Reading a nanobody interface with a NIPSNAP family protein

A tryptophan sits on a helix of our target, a NIPSNAP family protein from Chloroflexota. It is the only tryptophan in a binding site rich in charged side chains and spread across helices, strands and loops.

The target sequence is: MIYEMRTYETMPGKLQKLNDRFEHVTLGYFDKYNIRTVGFWTEDVGTNNRLVYLLEFDNLAQRDEAWAKFRADEDRIKAFDESEKDGPLVAKIYNTILKPTSYSQLK

The binder is a nanobody, and it starts as: QVQLVESGGGVVQPGRSLRLSCAASGFTLSKYWTGWYRQAPGKQRELVASITRITGSINYADSVKGRFTISRDNSKNTMYLQMNSLKPEDTAVYYCATLDHDDDTLEWYWGQGTQVTVSS

Here is the predicted structure of the unmutated complex.
Amino acid sequence: MIYEMRTYETMPGKLQKLNDRFEHVTLGYFDKYNIRTVGFWTEDVGTNNRLVYLLEFDNLAQRDEAWAKFRADEDRIKAFDESEKDGPLVAKIYNTILKPTSYSQLK
Amino acid sequence: QVQLVESGGGVVQPGRSLRLSCAASGFTLSKYWTGWYRQAPGKQRELVASITRITGSINYADSVKGRFTISRDNSKNTMYLQMNSLKPEDTAVYYCATLDHDDDTLEWYWGQGTQVTVSS
């Protein structure tokens, strides 16, 4: 297994709307395209405008295919455009591809 | 090199019109979310008008609806903001912006801004 850790830094005041979009829209499309989720976190100590989440893929090929299908889905695009009618939600994405250590609980 | 260059700002009397242009180079404007923001002195930068990437859906701030019109000429790789019935409250620096969505990294590009002053 490989893992992808994504950190979204939101535009000012947009964290709640981003969380709402994940819960009500994005997770359905993740399921559709086999983008498996490990967890979602906000920072209890840190900044008040970040969402961190961890995904699981079989390998890089499966990851690339899953994201390509997700990005091309026209219904998803329309839903995301609607969610951003008052401006985009995300200012910056930080992305790290991870492989587990031998002692990790996730392998 | 990605660049956005605004033009068309100036000083006008209330009730007059201006047309702002945003010429893009180094990328294809229609592949990205695009918009106009403005910032008055001492105020936060606010979204004025936008065009979504794929569907081309157009959105306006409530304060400019019915007065401002955003458009895009893909053959010239240029975005426009037609500003009619200008008010003193529209006085601000106007910025064009683009956002590359759905990549592994997300990138904002901003122009340098053009001043619009509405005064008698």

All structures and outcomes here are computed rather than measured, and each change in binding reflects how a model judges that variant's interface. Numbering runs sequentially along each chain and follows no antibody scheme.

At the start, the binder's CDR2 loop lies against target Ile77, Asp81 and Lys85. Its CDR3 loop meets target Arg63, Arg71 and Arg76, as well as a nonpolar patch around Pro88 and Ala91. Each step makes one mutation in the template, meaning the best design so far.

Q: True or false: changing threonine 55 to asparagine in CDR2 would make the binder outperform the template.

A: False, the two are predicted to tie, and Thr55 stays. Threonine hydrogen-bonds to target Asp81, whereas asparagine only grazes target Lys78. That bond seems dispensable in this setting.

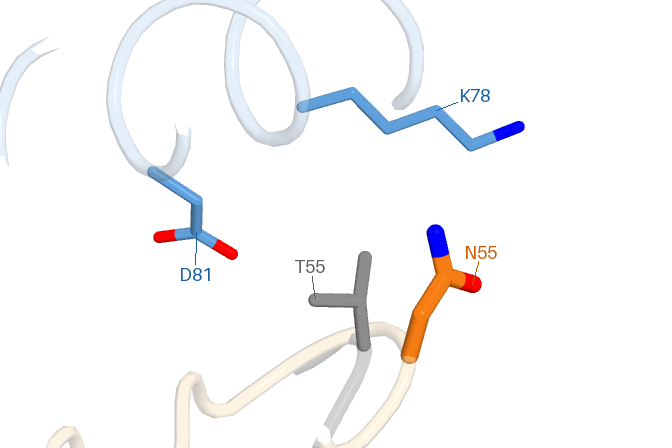
Threonine 55 to asparagine beside target Lys78 and Asp81, with the old side chain gray, the new one orange and target residues blue. The close-ups each come from a single predicted structure, whose polar contacts are dashed; the description keeps to bonds found in a majority of the models.

Q: Would you expect isoleucine 54 to leucine, in CDR2, to destabilise the complex?

A: No, the complex is predicted to be stabilised, and Leu54 enters the template. Both isomers rest against target Ile77, but leucine adds a backbone hydrogen bond to target Asp81. Elsewhere, binder Asp104 gains a salt bridge to target Arg71. Moving the side chain's branch away from the backbone may let the loop settle more comfortably.

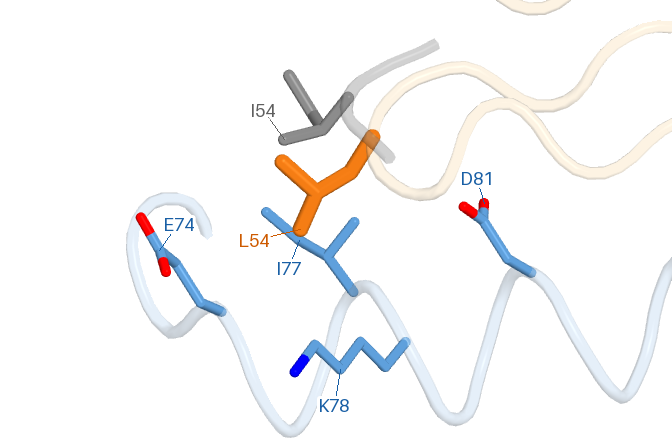
Isoleucine 54 to leucine, with target Glu74, Ile77, Lys78 and Asp81.

Q: Does mutating leucine 54 to asparagine gain or lose affinity?

A: Neither; predicted affinity is conserved, and Leu54 remains. Asparagine still touches target Ile77, although the backbone bond to Asp81 and the salt bridge to Arg71 disappear. New CDR3 contacts with target Arg6 and Ala91 may compensate. Apparently this position need not be hydrophobic.

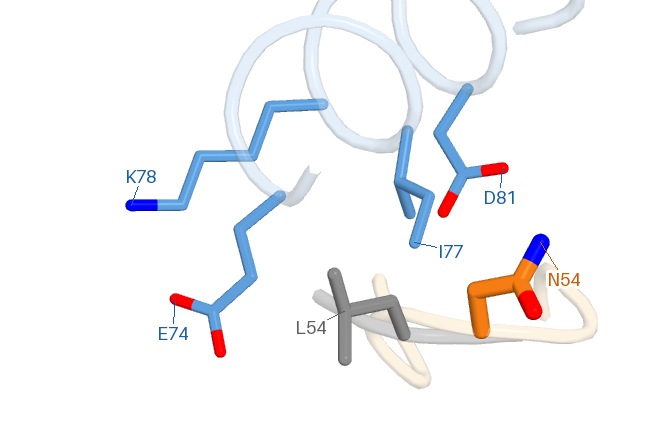
Leucine 54 to asparagine, with target Glu74, Ile77, Lys78 and Asp81.

Q: Does histidine 101 to lysine, in CDR3, leave binding unchanged?

A: No, predicted binding goes down, so His101 stays. Histidine only brushes target Glu84 and Pro88. A positive charge near a glutamate might look attractive, but the lysine variant cannot be placed reliably, so contacts do not explain the loss.

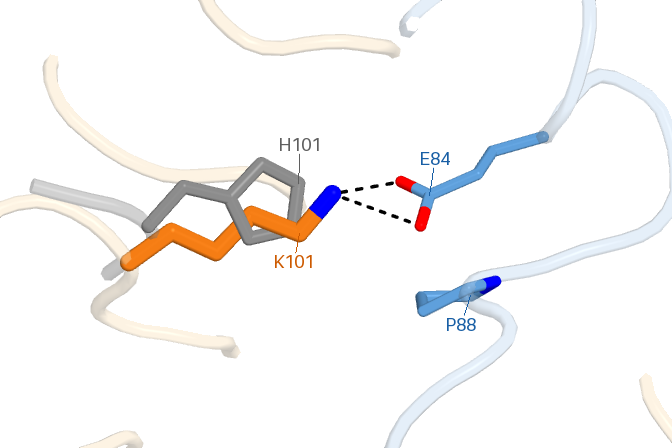
Histidine 101 to lysine, with target Glu84 and Pro88.

Q: Does leucine 54 to tyrosine weaken or strengthen the association?

A: It does neither in the model, and the template keeps leucine. Tyrosine preserves the contact with target Ile77 and the backbone bond to Asp81, and also leans on that aspartate. There is room for a ring, but no evident reward.

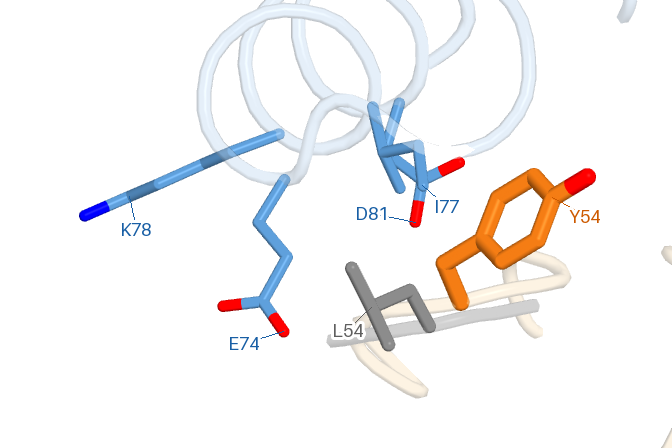
Leucine 54 to tyrosine, with target Glu74, Ile77, Lys78 and Asp81.

Q: True or false: serine 50 to lysine, in CDR2, would bind better than the template.

A: False, it is predicted to bind far worse, and Ser50 stays. Serine makes only glancing contact with target Lys85, and the variant has no dependable modelled arrangement. Crowding or repulsion between the lysines is plausible, though neither is demonstrated.

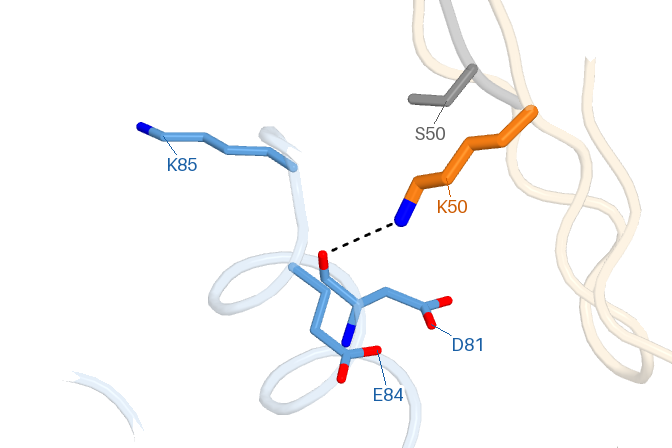
Serine 50 to lysine, with target Asp81, Glu84 and Lys85.

Q: Would you expect threonine 52 to histidine, in CDR2, to destabilise the complex?

A: No, predicted stability stays about the same, and Thr52 is retained. Either side chain lies against target Asp81. Around that aspartate, binder Thr55 trades a backbone hydrogen bond for packing and binder Ser57 gains a hydrogen bond, changes that may balance out.

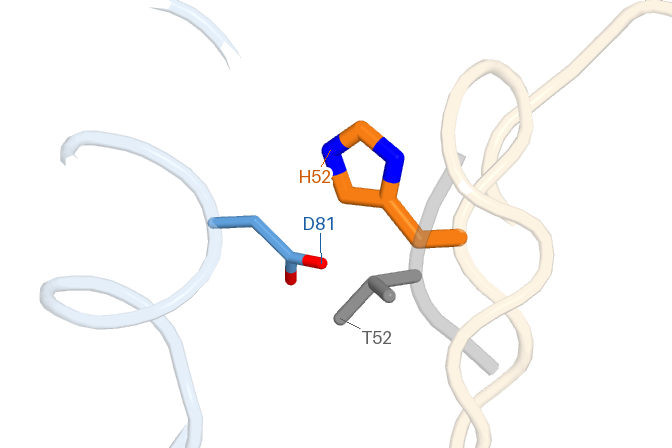
Threonine 52 to histidine, with target Asp81.

Q: Does aspartate 103 to glycine, in CDR3, gain or lose affinity, and why?

A: It gains predicted affinity, and Gly103 is carried forward. Aspartate only skims target Arg71, while glycine lightly approaches target Arg6, Tyr8, Trp67, Phe70 and Arg76. Binder Asp102, Asp104 and Thr55 now pack against target Arg71, Trp67 and Asp81 respectively, though binder Leu47 leaves target Asp86. Glycine's small size and flexibility probably help its neighbours fit.

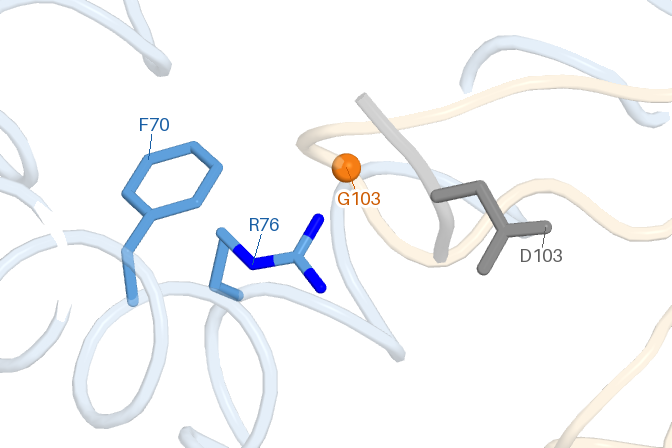
Aspartate 103 to glycine, with the old binder laid onto the new pose beside target Phe70 and Arg76.

Q: Does serine 50 to arginine leave binding unchanged?

A: No, predicted binding falls sharply, and serine stays. Its light touch on target Lys85 gives way to a complex that cannot be modelled with confidence. Taken with lysine, this suggests that long, positive side chains suit this position poorly.

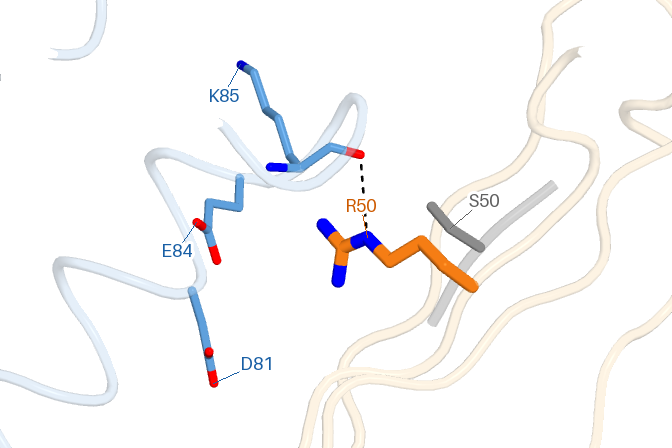
Serine 50 to arginine, with target Asp81, Glu84 and Lys85.

Q: Does tryptophan 33 to leucine, in CDR1, weaken or strengthen the association?

A: Neither, by prediction, so Trp33 remains. Leucine keeps the contact with target Pro88 and adds one with Glu84. Among other shifts, binder Arg53 gains a salt bridge to target Asp81, while binder Leu99 loses touch with Pro88. The large ring appears replaceable.

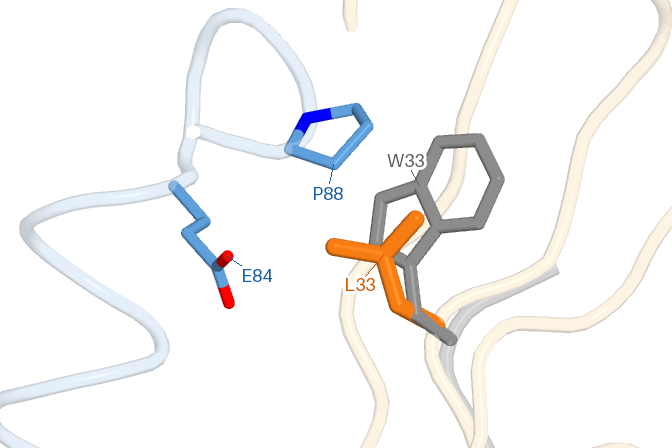
Tryptophan 33 to leucine, with target Glu84 and Pro88.

Q: True or false: aspartate 104 to tyrosine, in CDR3, would outperform the template.

A: True, it is predicted to bind better, and Tyr104 joins the template. Aspartate forms salt bridges with target Arg6, Arg63 and Arg71, but sits near the like charge of Glu4. Tyrosine hydrogen-bonds to target Glu4, Arg63 and Asn95, packs against Arg6, Trp67 and Arg71, and keeps a backbone bond to Arg6. Relief of repulsion and the new hydrogen bonds seem to outweigh the lost salt bridges.

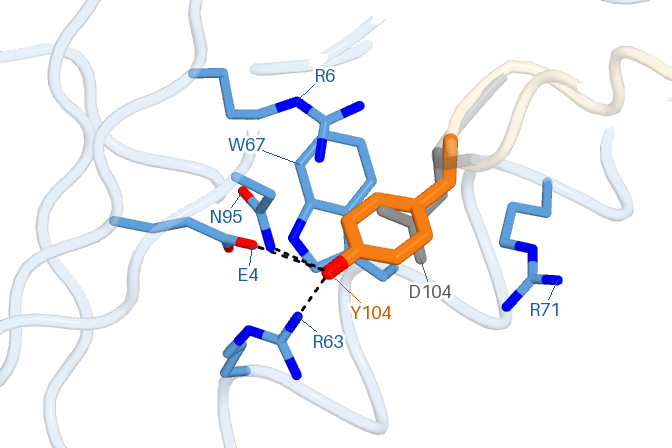
Aspartate 104 to tyrosine, with target Glu4, Arg6, Arg63, Trp67, Arg71 and Asn95.

Q: Would you expect tryptophan 108 to phenylalanine, in CDR3, to destabilise the complex?

A: Yes, the modelled complex is destabilised, and Trp108 stays. Both rings cover target Met11, Pro88 and Ala91, but phenylalanine lacks the ring NH that bonds to the backbone of target Val90. That loss is the likely cause, despite new hydrogen bonds from binder Trp33, Ser50 and Thr52.

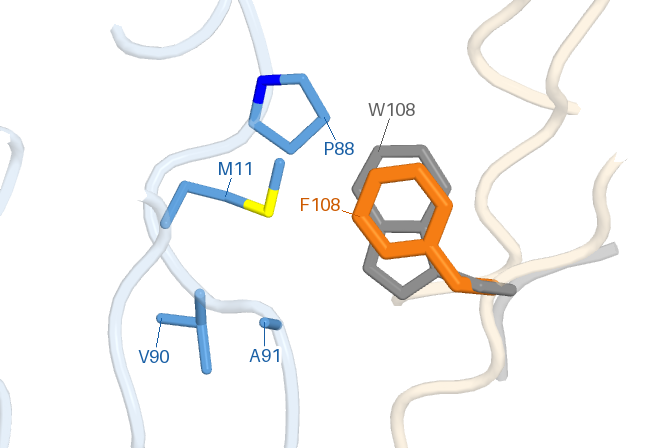
Tryptophan 108 to phenylalanine, with target Met11, Pro88, Val90 and Ala91.

Q: Does tyrosine 104 to tryptophan gain or lose affinity, and why?

A: It loses a great deal of predicted affinity, so Tyr104 is kept. Tryptophan packs against target Arg63, Trp67 and Arg71 and retains the backbone bond to Arg6, but the hydrogen bonds to Glu4, Arg63 and Asn95 vanish. Aromatic bulk alone seems insufficient here.

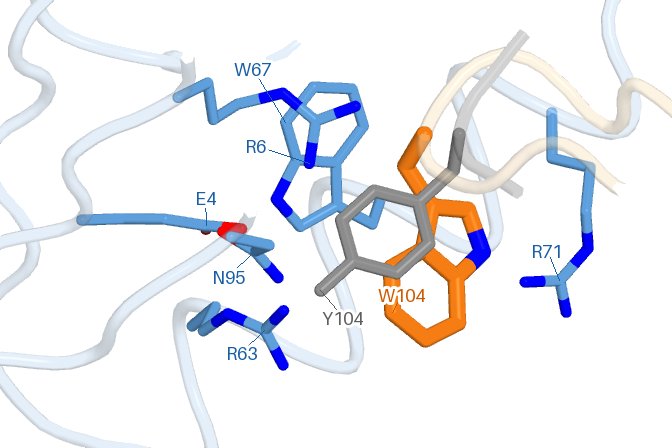
Tyrosine 104 to tryptophan, with target Glu4, Arg6, Arg63, Trp67, Arg71 and Asn95.

Q: Does glycine 56 to leucine, in CDR2, leave binding unchanged?

A: No, predicted binding goes up, and Leu56 enters the template. Neither residue holds a consistent contact with the target. Neighbouring Thr55 gains packing against target Lys78 and Asp81, while binder Arg53 comes near the like charge of target Arg76. The benefit may come indirectly through loop shape, but the contacts do not settle it.

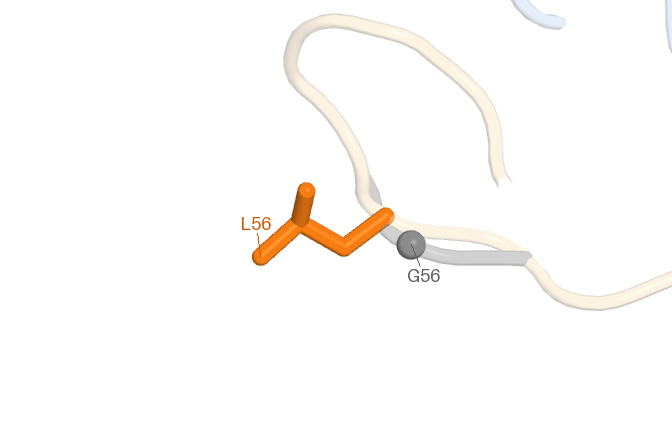
Glycine 56 to leucine, with no target residue close enough to be drawn.

Q: Does threonine 52 to phenylalanine weaken or strengthen the association?

A: It greatly weakens the predicted association, and Thr52 stays. Phenylalanine reaches beyond target Asp81 to Glu84 and Lys85, yet binder Leu54 loses its packing against Lys78 and its backbone bond to Asp81. Since histidine was tolerated on an earlier template, this larger, nonpolar ring may displace the loop from a charged surface.

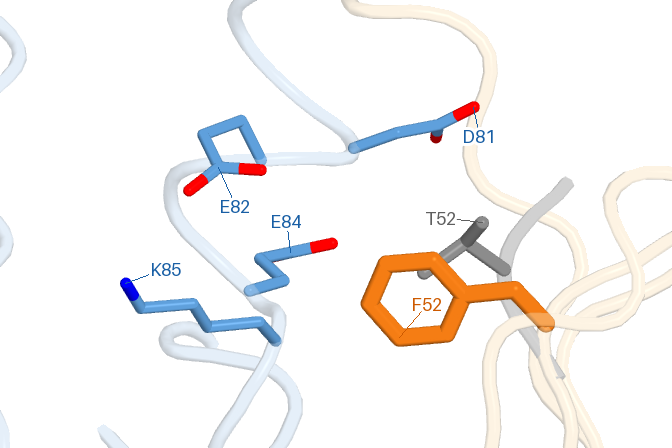
Threonine 52 to phenylalanine, with target Asp81, Glu82, Glu84 and Lys85.

Q: True or false: with Leu56 now present, tryptophan 108 to phenylalanine would outperform the template.

A: False, it is again predicted to underperform, and tryptophan stays. Packing against target Met11, Pro88 and Ala91 survives, and the bond to the Val90 backbone is lost once more, which supports a role for that bond.

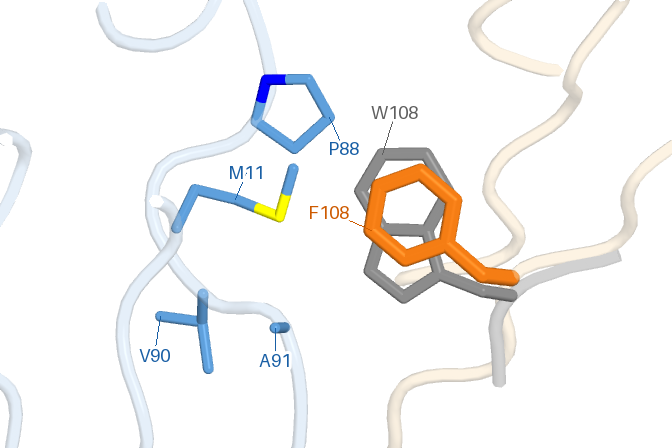
Tryptophan 108 to phenylalanine in the Leu56 template, with target Met11, Pro88, Val90 and Ala91.

The best design in this series carries Leu54, Leu56, Gly103 and Tyr104. It is predicted to bind far better than the start, and its interface is modelled with confidence.

Its sequence is: QVQLVESGGGVVQPGRSLRLSCAASGFTLSKYWTGWYRQAPGKQRELVASITRLTLSINYADSVKGRFTISRDNSKNTMYLQMNSLKPEDTAVYYCATLDHDGYTLEWYWGQGTQVTVSS

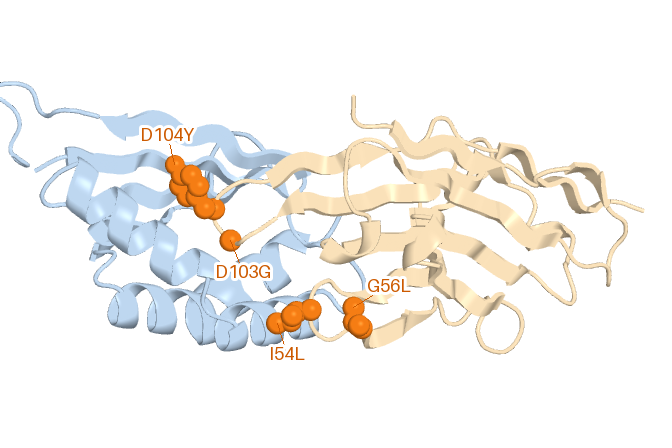
The whole final complex, with the target pale blue, the binder pale orange and the side chains that differ from the start as orange spheres.

What, then, does this target want from a binder? In CDR3, the predictions favor aromatic side chains that also make specific hydrogen bonds. Tyrosine suits position 104, lying against target Trp67 and reaching Glu4, Arg63 and Asn95. Tryptophan suits position 108, covering the nonpolar patch and bonding to the target's Val90 backbone. At binder position 103, glycine is preferred to aspartate.

In CDR2, the predictions favor a loop seated along target Ile77, Lys78 and Asp81. Leucine, asparagine and tyrosine serve about equally at binder position 54, threonine or histidine fits at 52, and leucine is preferred to glycine at 56. They argue against lysine or arginine at 50, phenylalanine at 52 and tryptophan at 104, and less strongly against lysine at 101 and phenylalanine at 108.